The target is a bacterial YcgL domain-containing protein.

Target sequence: MQIDIYKSTKNGNKYLSVPVGTKVTELNLPEDIDPDILTLSPFKTRVKLDPNKPRVALDQEDVIRQIEKNGYAVHAAKIEITIGAGSSPRK

The starting binder is an 86-residue minibinder: SPPILAKVIVTTFKGVVTFDLVATVVGEDEDEETGEMMDNVELNFVLMGRSFTLIARVPKDADEEEFKDELREVLMPFGMDPLENN

Backbone model:
């Protein structure tokens, strides 16, 4: 299964994933859907989901299940990065 | 360039994964589409006893938050190779 991943513009930790070729504007989202996923920007296209290839920030089985049930998946991952003292990218 | 040491915390509904990451500039090039100078940054880290290497392309003039954003771009979709079945 290949998906397109969209990222919330209101909360960069939240994502909406759809099968490749799905028009997000045509989805029948429930009225009580998380409002943060109503404004989206493209994040990654044609991501191949492989249940045998674990992902750290994306639960592939859960995403596949949601897509099979609803035609889309809502998921979240927060990636916090702390650079060690005295280690800073500089020119 | 000296290596950049970072701590990464990934939080999902299933839990929290924490790991150390070493970022090292291993090359540079000019982006053919934009003309920007880019650093090729090698990311090395260990998860579940396995070593991994990823490459991020980061604008040479990136500030700290832009640098972190480029790392997030490669880390979010990152997947581990399958373990052997028994």
């Amino acid at each position: 299964m290949q998906i397109d991943i969209y990222k919330s513009t209101k909360n960069g930790n939240k994502y909406l994933s759809v099968p490749v070729g799905t028009k997000v504007t045509e989805l029948n989202l429930p009225e009580d859907i998380d409002p943060d996923i109503l404004t989206l920007s493209p994040f990654k296209t044609r991501v191949k989901l492989d249940p045998n290839k674990p992902r750290v920030a994306l639960d592939q089985e859960d995403v596949i299940r949601q897509i099979e049930k609803n035609g889309y998946a809502v998921h979240a991952a927060k990636i916090e990065i702390t650079i060690g003292a005295g280690s800073s990218p500089r020119k | 360039s000296p290596p950049i040491l970072a701590k990464v915390i990934v939080t999902t509904f299933k839990g929290v994964v924490t790991f150390d990451l070493v970022a090292t500039v291993v090359g540079e090039d000019e982006d053919e589409e934009t003309g920007e100078m880019m650093d090729n940054v090698e990311l090395n880290f260990v998860l579940m006893g396995r070593s991994f290497t990823l490459i991020a392309r980061v604008p040479k003039d990136a500030d700290e938050e832009e640098f972190k954003d480029e790392l997030r771009e490669v880390l979010m979709p990152f997947g581990m190779d399958p373990l052997e079945n028994n």

The site centres on the target strand from Lys78 to Ile83 and a neighbouring loop from Lys53 to Asp59. The binder pairs its first strand with the target strand, backbone to backbone, and lays its helix across the target's Ile79, Ile81 and Ile83. All structures and binding outcomes here are computed, and none has been checked by measurement.

Each trial changes the binder and is compared with the parent sequence, the best design so far.

## Trial 1

With phenylalanine in place of Met76 and alanine in place of Gly79, the target is predicted to be engaged better than by the starting binder. Phe76 leaves the target's Tyr15, Phe43 and Leu58 for Ala77 and Lys78, keeping Ile79. Where glycine only grazed the target loop, Ala79 forms backbone hydrogen bonds with its Val56 and Ala57. Alanine may steady the helix end for this pairing, though neither change is tested alone. Both are carried forward.

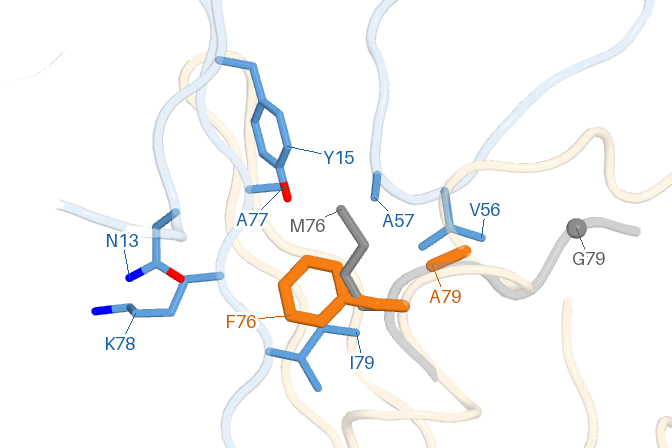
Phe76 and Ala79 near target Tyr15, Val56, Ala57 and Ile79, with the old binder laid onto the new pose, old side chains gray, new ones orange and target residues blue. Each close-up shows one of several predicted models, with close polar atoms joined by dashes; the text counts only contacts that most of the models share.

## Trial 2

Aspartate in place of Pro77 and serine in place of Pro82 are expected to leave the binder less able to bind. Asp77 gains a salt bridge to target Lys44, and Ser82 rests against target Arg55 as proline did. Elsewhere, Leu71 loses target Ile81 and Val10 loses target Ala57, which may outweigh the new charge pair. The parent sequence stays.

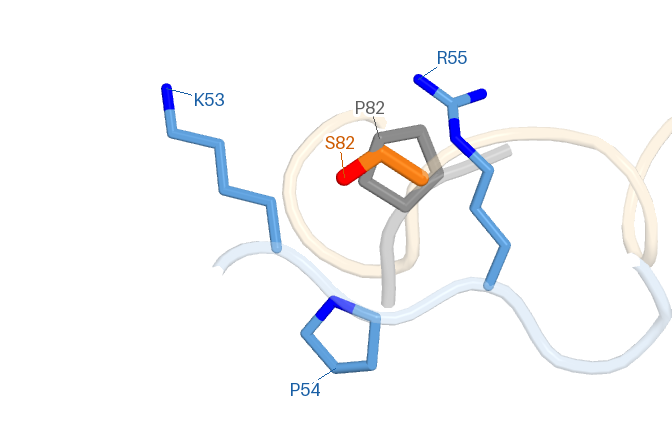
Serine in place of Pro82, beside target Lys53, Pro54 and Arg55.

## Trial 3

With histidine in place of Lys14 and tryptophan in place of Asp81, predicted affinity comes out far behind the parent sequence. His14 hydrogen-bonds to target Asp59 and avoids lysine's like-charge approach to target Arg65. Trp81 still touches target Lys44 but cannot make aspartate's salt bridge, a plausible cost. Neither change is kept.

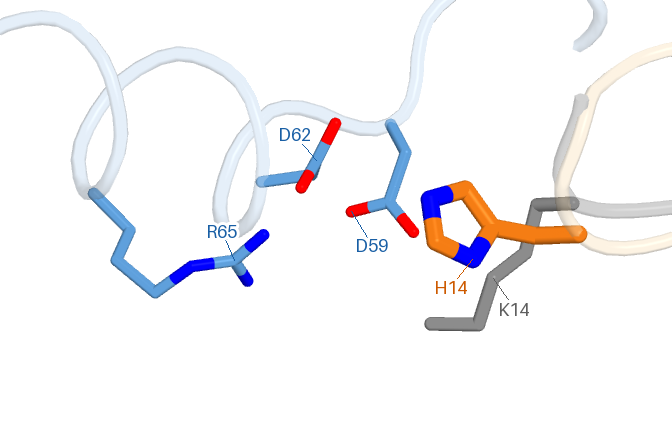
Histidine in place of Lys14, with target Asp59, Asp62 and Arg65.

## Trial 4

With phenylalanine in place of Leu47 and aspartate in place of Glu64, the modelled binder engages the target less well. Phe47, on the third strand, reaches target Pro54, Arg55 and Val56. The shorter Asp64 hardly reaches target Ile83 and Pro89, against which glutamate lay, and Ile4 also loses that isoleucine. Thinner packing there may explain the result, and the parent sequence stands.

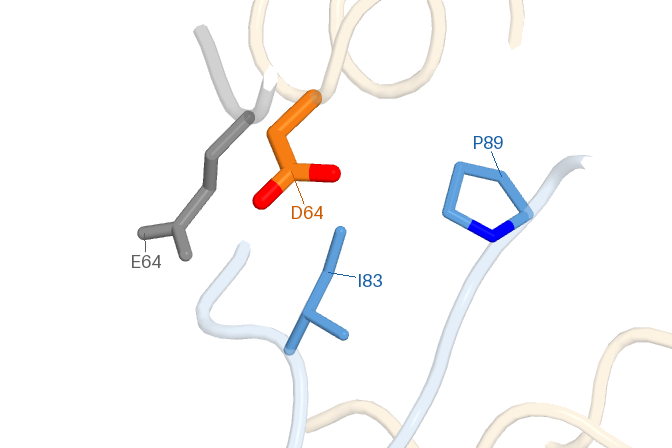
Aspartate in place of Glu64, near target Ile83 and Pro89.

## Trial 5

A variant with arginine in place of Leu47, threonine in place of Ala62, methionine in place of Glu64 and glutamine in place of Met80 is predicted to be much less able to bind. The pose shifts. Arg47 and Thr62 make no lasting contact, and Met64 keeps target Ile83 but not Pro89. Met80 had nestled among target Phe43, Ala57 and Leu58, whereas polar Gln80 lies against target Lys53. Vacating that hydrophobic patch is a likely cost. The variant is dropped.

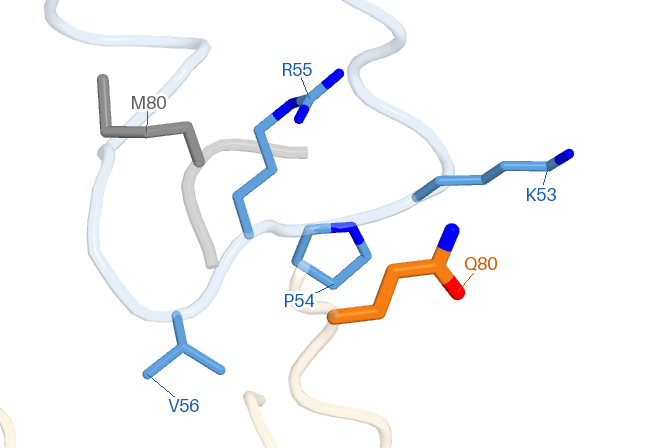
Glutamine in place of Met80, near target Lys53 to Val56, with the old binder laid onto the new pose.

## Trial 6

With glutamate in place of both Lys7 and Lys68, phenylalanine in place of Glu64 and isoleucine in place of Leu71, computed affinity falls far behind. Glu7, Phe64 and Ile71 keep their predecessors' contacts. Glu68 still touches target Ile81 but loses lysine's hydrogen bond to its backbone, and a carboxylate cannot donate one. That loss may contribute, along with Phe13 leaving target His75 and Ala76. The parent sequence is retained.

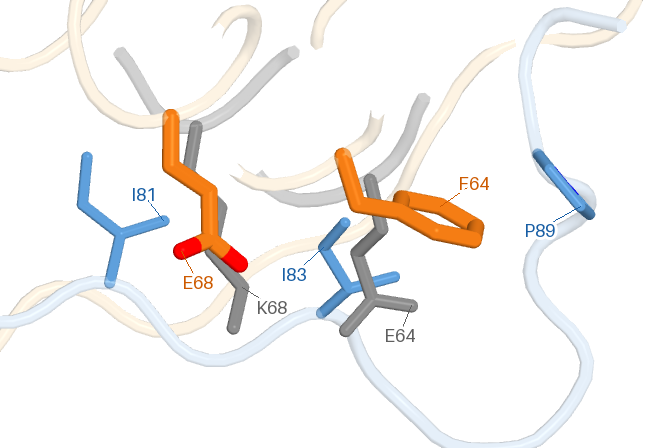
Phenylalanine in place of Glu64 and glutamate in place of Lys68, with target Ile81, Ile83 and Pro89.

## Trial 7

With asparagine in place of Ser1, glutamate in place of Thr11, isoleucine in place of Val17 and leucine in place of Ala79, the target is predicted to be engaged far less well. Position 1 stays off the interface, and Glu11 and Ile17 preserve the old contacts. Leu79 keeps the backbone bonds and adds target Ile79, which Val10 loses. Crowding is possible, but the contacts do not account for so large a drop. The variant is set aside.

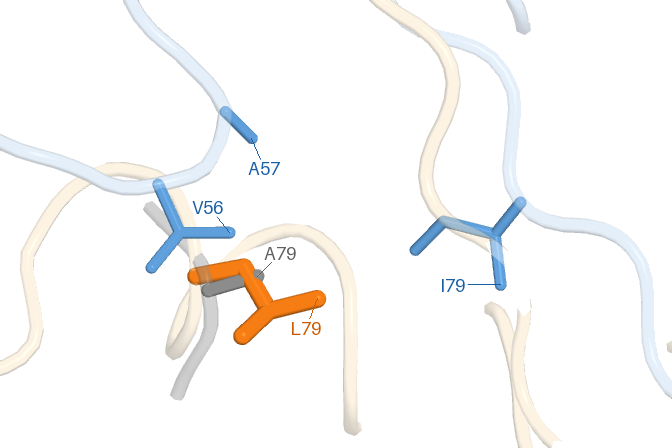
Leucine in place of Ala79, with target Val56, Ala57 and Ile79.

## Trial 8

Threonine in place of Lys7 and isoleucine in place of Thr12 leave the binder less able to bind, by prediction. Thr7 maintains strand pairing with target Thr82, and Ile12 sits against target Ala57 and Ala77 as before. Next door, Phe13 loses target His75 and Ala76, so extra bulk at position 12 may disturb the adjoining turn. The parent sequence stays.

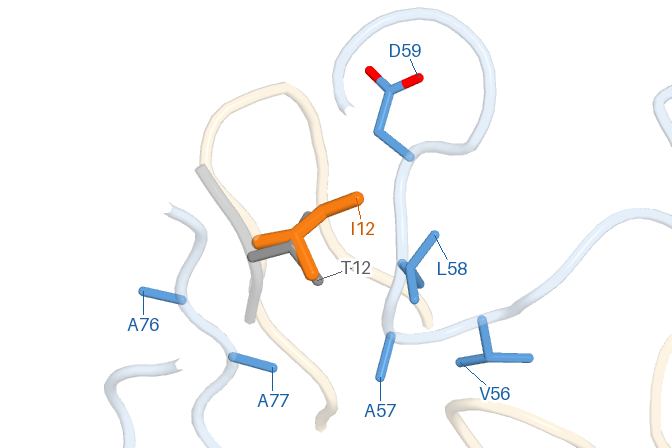
Isoleucine in place of Thr12, with target Ala57, Ala76 and Ala77.

## Trial 9

With arginine in place of Gly15 and serine in place of Pro82, predicted affinity comes out ahead. Glycine had no stable contact, whereas Arg15 hydrogen-bonds to the backbone of target Arg55, Val56 and Leu58. Its long side chain, rich in donors, suits a loop's exposed carbonyls. Ser82 stays against target Arg55, and Asp81 moves its salt bridge there from target Lys44. Arginine is the likelier contributor, since Ser82 also appeared in trial 2, but it is not isolated. Both changes enter the parent sequence.

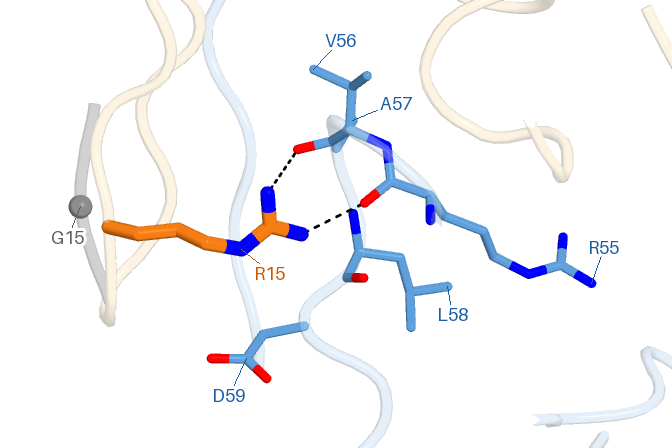
Arginine in place of Gly15, beside the target loop from Arg55 to Asp59.

## Trial 10

With phenylalanine in place of Ala6 and lysine in place of Ile9, the target is engaged about as well as before in the model. Phe6 lies against target Ile81 and Ile83, which alanine only brushed, and Lys9 adds side-chain contact to its backbone pairing with target Glu80. Ile4 loses target Ile83, so packing may simply be redistributed. Neither change is adopted.

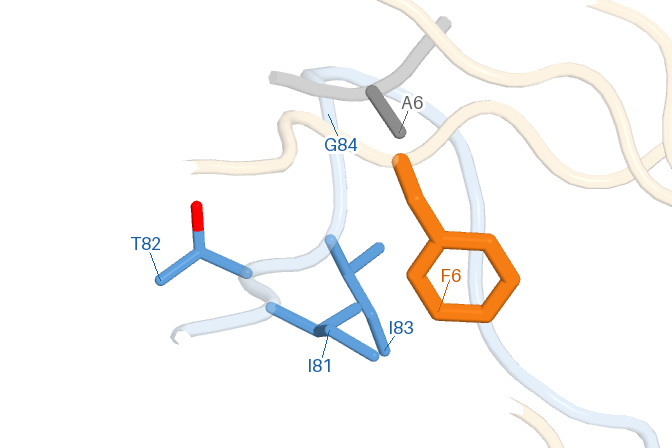
Phenylalanine in place of Ala6, along target Ile81 to Gly84.

## Trial 11

Tyrosine in place of both Ile9 and Asp81 is expected to leave the binder much less able to bind. Tyr9 keeps the strand pairing and leans on target Glu80. Tyr81 trades the salt bridge with target Arg55 for contact with target Lys44, and Arg15 loses its bond to target Leu58. As in trial 3, an aromatic ring seems a poor substitute for an acid between these basic residues. The parent sequence stands.

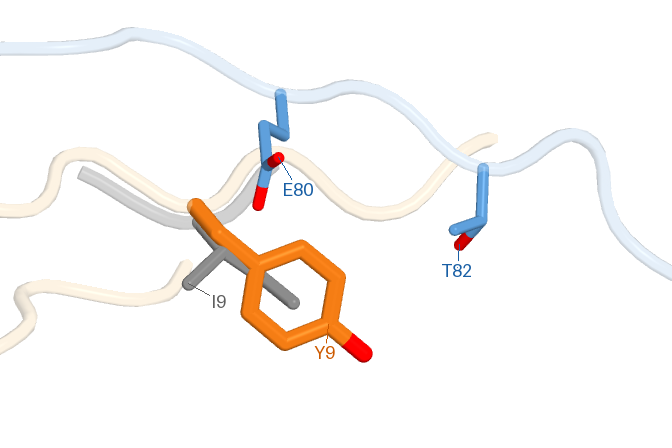
Tyrosine in place of Ile9, with target Glu80 and Thr82.

## Trial 12

With methionine in place of Arg15, aspartate in place of Leu75, glutamate in place of Ser82 and aspartate in place of Glu84, computed affinity comes out far behind. Met15 cannot make arginine's hydrogen bonds to the target loop. Asp75 and Glu82 both form salt bridges with target Lys44, leaving target Ile79 and Arg55 respectively, while Asp84 slips away from target Lys53. The added charge pairs apparently fail to repay these losses. None of the changes is kept.

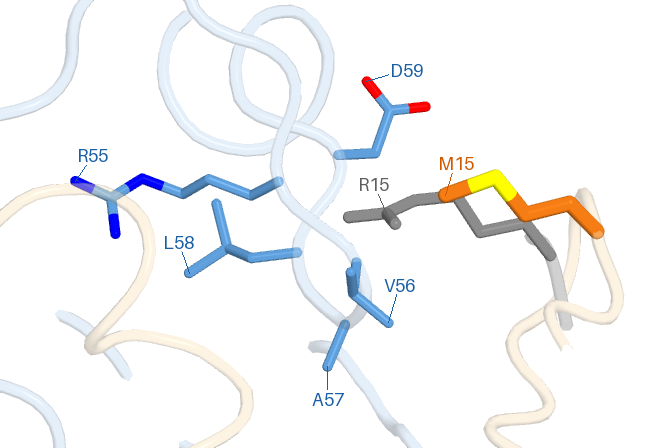
Methionine in place of Arg15, beside target Arg55 to Asp59.

## Trial 13

With isoleucine in place of Val8 and phenylalanine in place of Leu75, predicted engagement is worse. Ile8 gains packing on target Ile81, while Phe75, like leucine, only skims target Ile79. Lys60 loses a backbone hydrogen bond to target Arg90, but the contacts give no clear explanation. The parent sequence is unchanged.

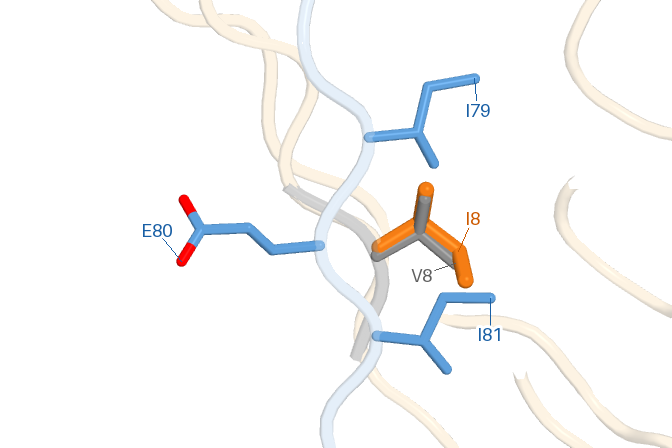
Isoleucine in place of Val8, with target Ile79, Glu80 and Ile81.

## Trial 14

Leucine in place of Thr12 and tyrosine in place of Glu84 leave the modelled binder far less able to bind. Leu12 keeps target Ala57 and Ala77, and Tyr84 adds target Pro54 to Lys53. However, Lys14 loses target Asp59 and Asp62, and Arg15 loses its bond to target Arg55. As in trial 8, a larger residue at position 12 may unsettle the turn that follows. The variant is dropped.

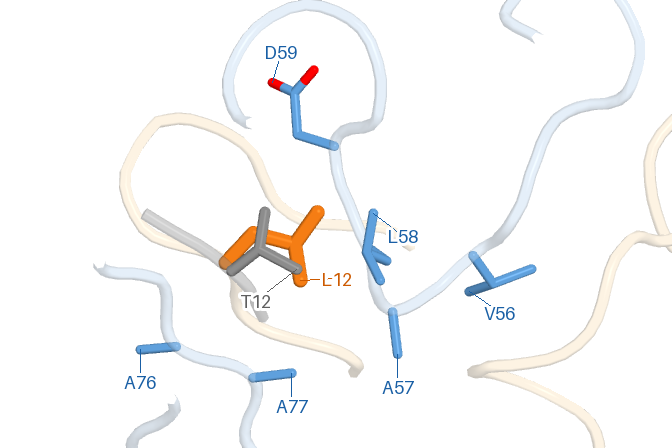
Leucine in place of Thr12, with target Ala57, Asp59 and Ala77.

## Trial 15

With asparagine in place of Leu5, threonine in place of Ile9, glutamate in place of Thr11 and methionine in place of Phe76, predicted affinity comes out ahead. The strand changes preserve backbone pairing with target Gly84, Glu80 and Lys78, although Glu11 nears the like charge of target Glu80. Flexible Met76 gives up target Tyr15 and gains Phe43 and Lys78. Lys14 and Glu73 form salt bridges with target Asp59 and Lys7, while Phe13 loses contacts. No single change can be credited, but the phenylalanine from trial 1 appears dispensable. All are carried forward.

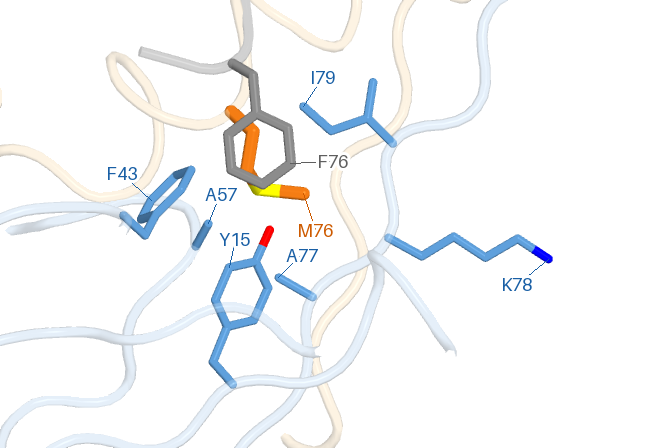
Methionine in place of Phe76, with target Tyr15, Phe43 and Ala77 to Ile79.

## Trial 16

With valine in place of both Leu47 and Glu73, tyrosine in place of Leu75 and phenylalanine in place of Leu83, the target is predicted to be engaged much less well. Val47 stays marginal, and Val73 forfeits the salt bridge with target Lys7. Tyr75 gains target Ile79 and Phe83 gains target Val56, but Val10 and Val17 lose those same partners. The rings may displace existing packing. The parent sequence stays.

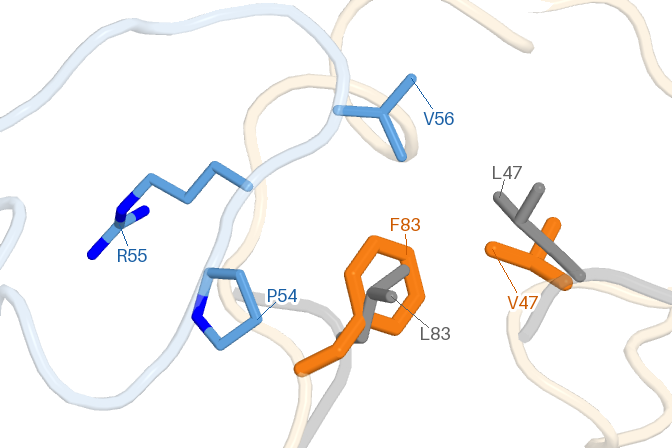
Phenylalanine in place of Leu83 and valine in place of Leu47, with target Pro54, Arg55 and Val56.

## Trial 17

Arginine in place of Ala6, glutamate in place of Asp63, tyrosine in place of Glu64 and phenylalanine in place of Leu75 are expected to leave the binder far less able to bind. Arg6 and Phe75 press more closely on the target strand, while Glu63 makes no lasting contact. Tyr64 leaves target Ile83 and Pro89 to hydrogen-bond with the backbone of target Ile81. Asp39 and Lys60 both lose target Arg90, suggesting a looser hold on the target's tail. The variant is not kept.

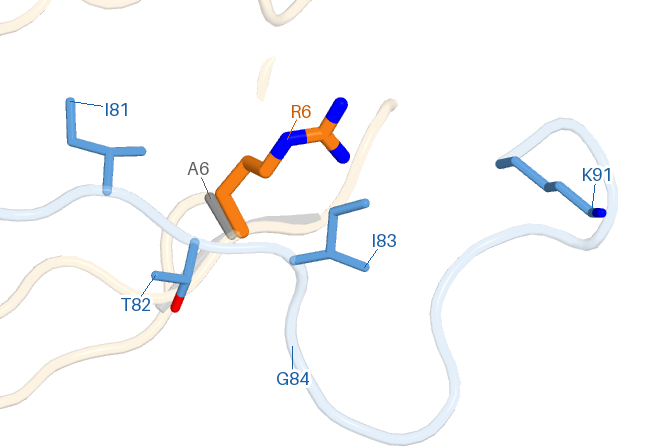
Arginine in place of Ala6, along target Ile81 to Gly84.

## What the target wants

The best design is that of trial 15, predicted to bind far better than the start. It carries Asn5, Thr9, Glu11, Arg15, Ala79 and Ser82, with Met76 restored.

Final sequence: SPPINAKVTVETFKRVVTFDLVATVVGEDEDEETGEMMDNVELNFVLMGRSFTLIARVPKDADEEEFKDELREVLMPFAMDSLENN

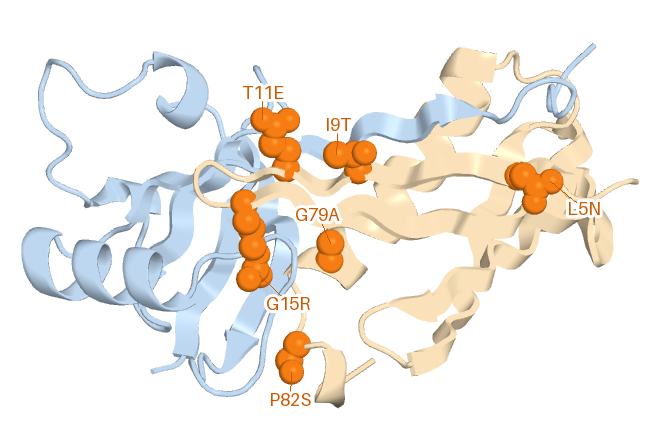
The final complex, with the target pale blue, the binder pale orange and side chains that differ from the start as orange spheres.

The predictions favor backbone pairing from binder positions 5, 7, 9 and 11 to the target strand, where several polar side chains are tolerated, and from Ala79 and Leu83 to the target loop. They favor hydrophobic Ile4, Val10, Val17, Phe67 and Leu71 over the target's isoleucines and Val56, with methionines at 76 and 80 near target Phe43. Binder positions 12 and 79 seem best kept compact.

Around this core, the models favor Glu64 lying against target Ile83 and Pro89, and Lys68 and Arg72 donating hydrogen bonds to the target backbone. Arginine is also favored at 15, though its bonds are not steady contacts in the final model. The binder's Lys14, Asp39, Glu73 and Asp81 complement target Asp59, Arg90, Lys7 and Arg55, respectively.

Since changes came in groups, the cautions are inferences. The predictions argue against aromatic rings at binder positions 75 and 81, a polar residue at 80, and new salt bridges or extra bulk that come at the expense of existing packing and backbone hydrogen bonds.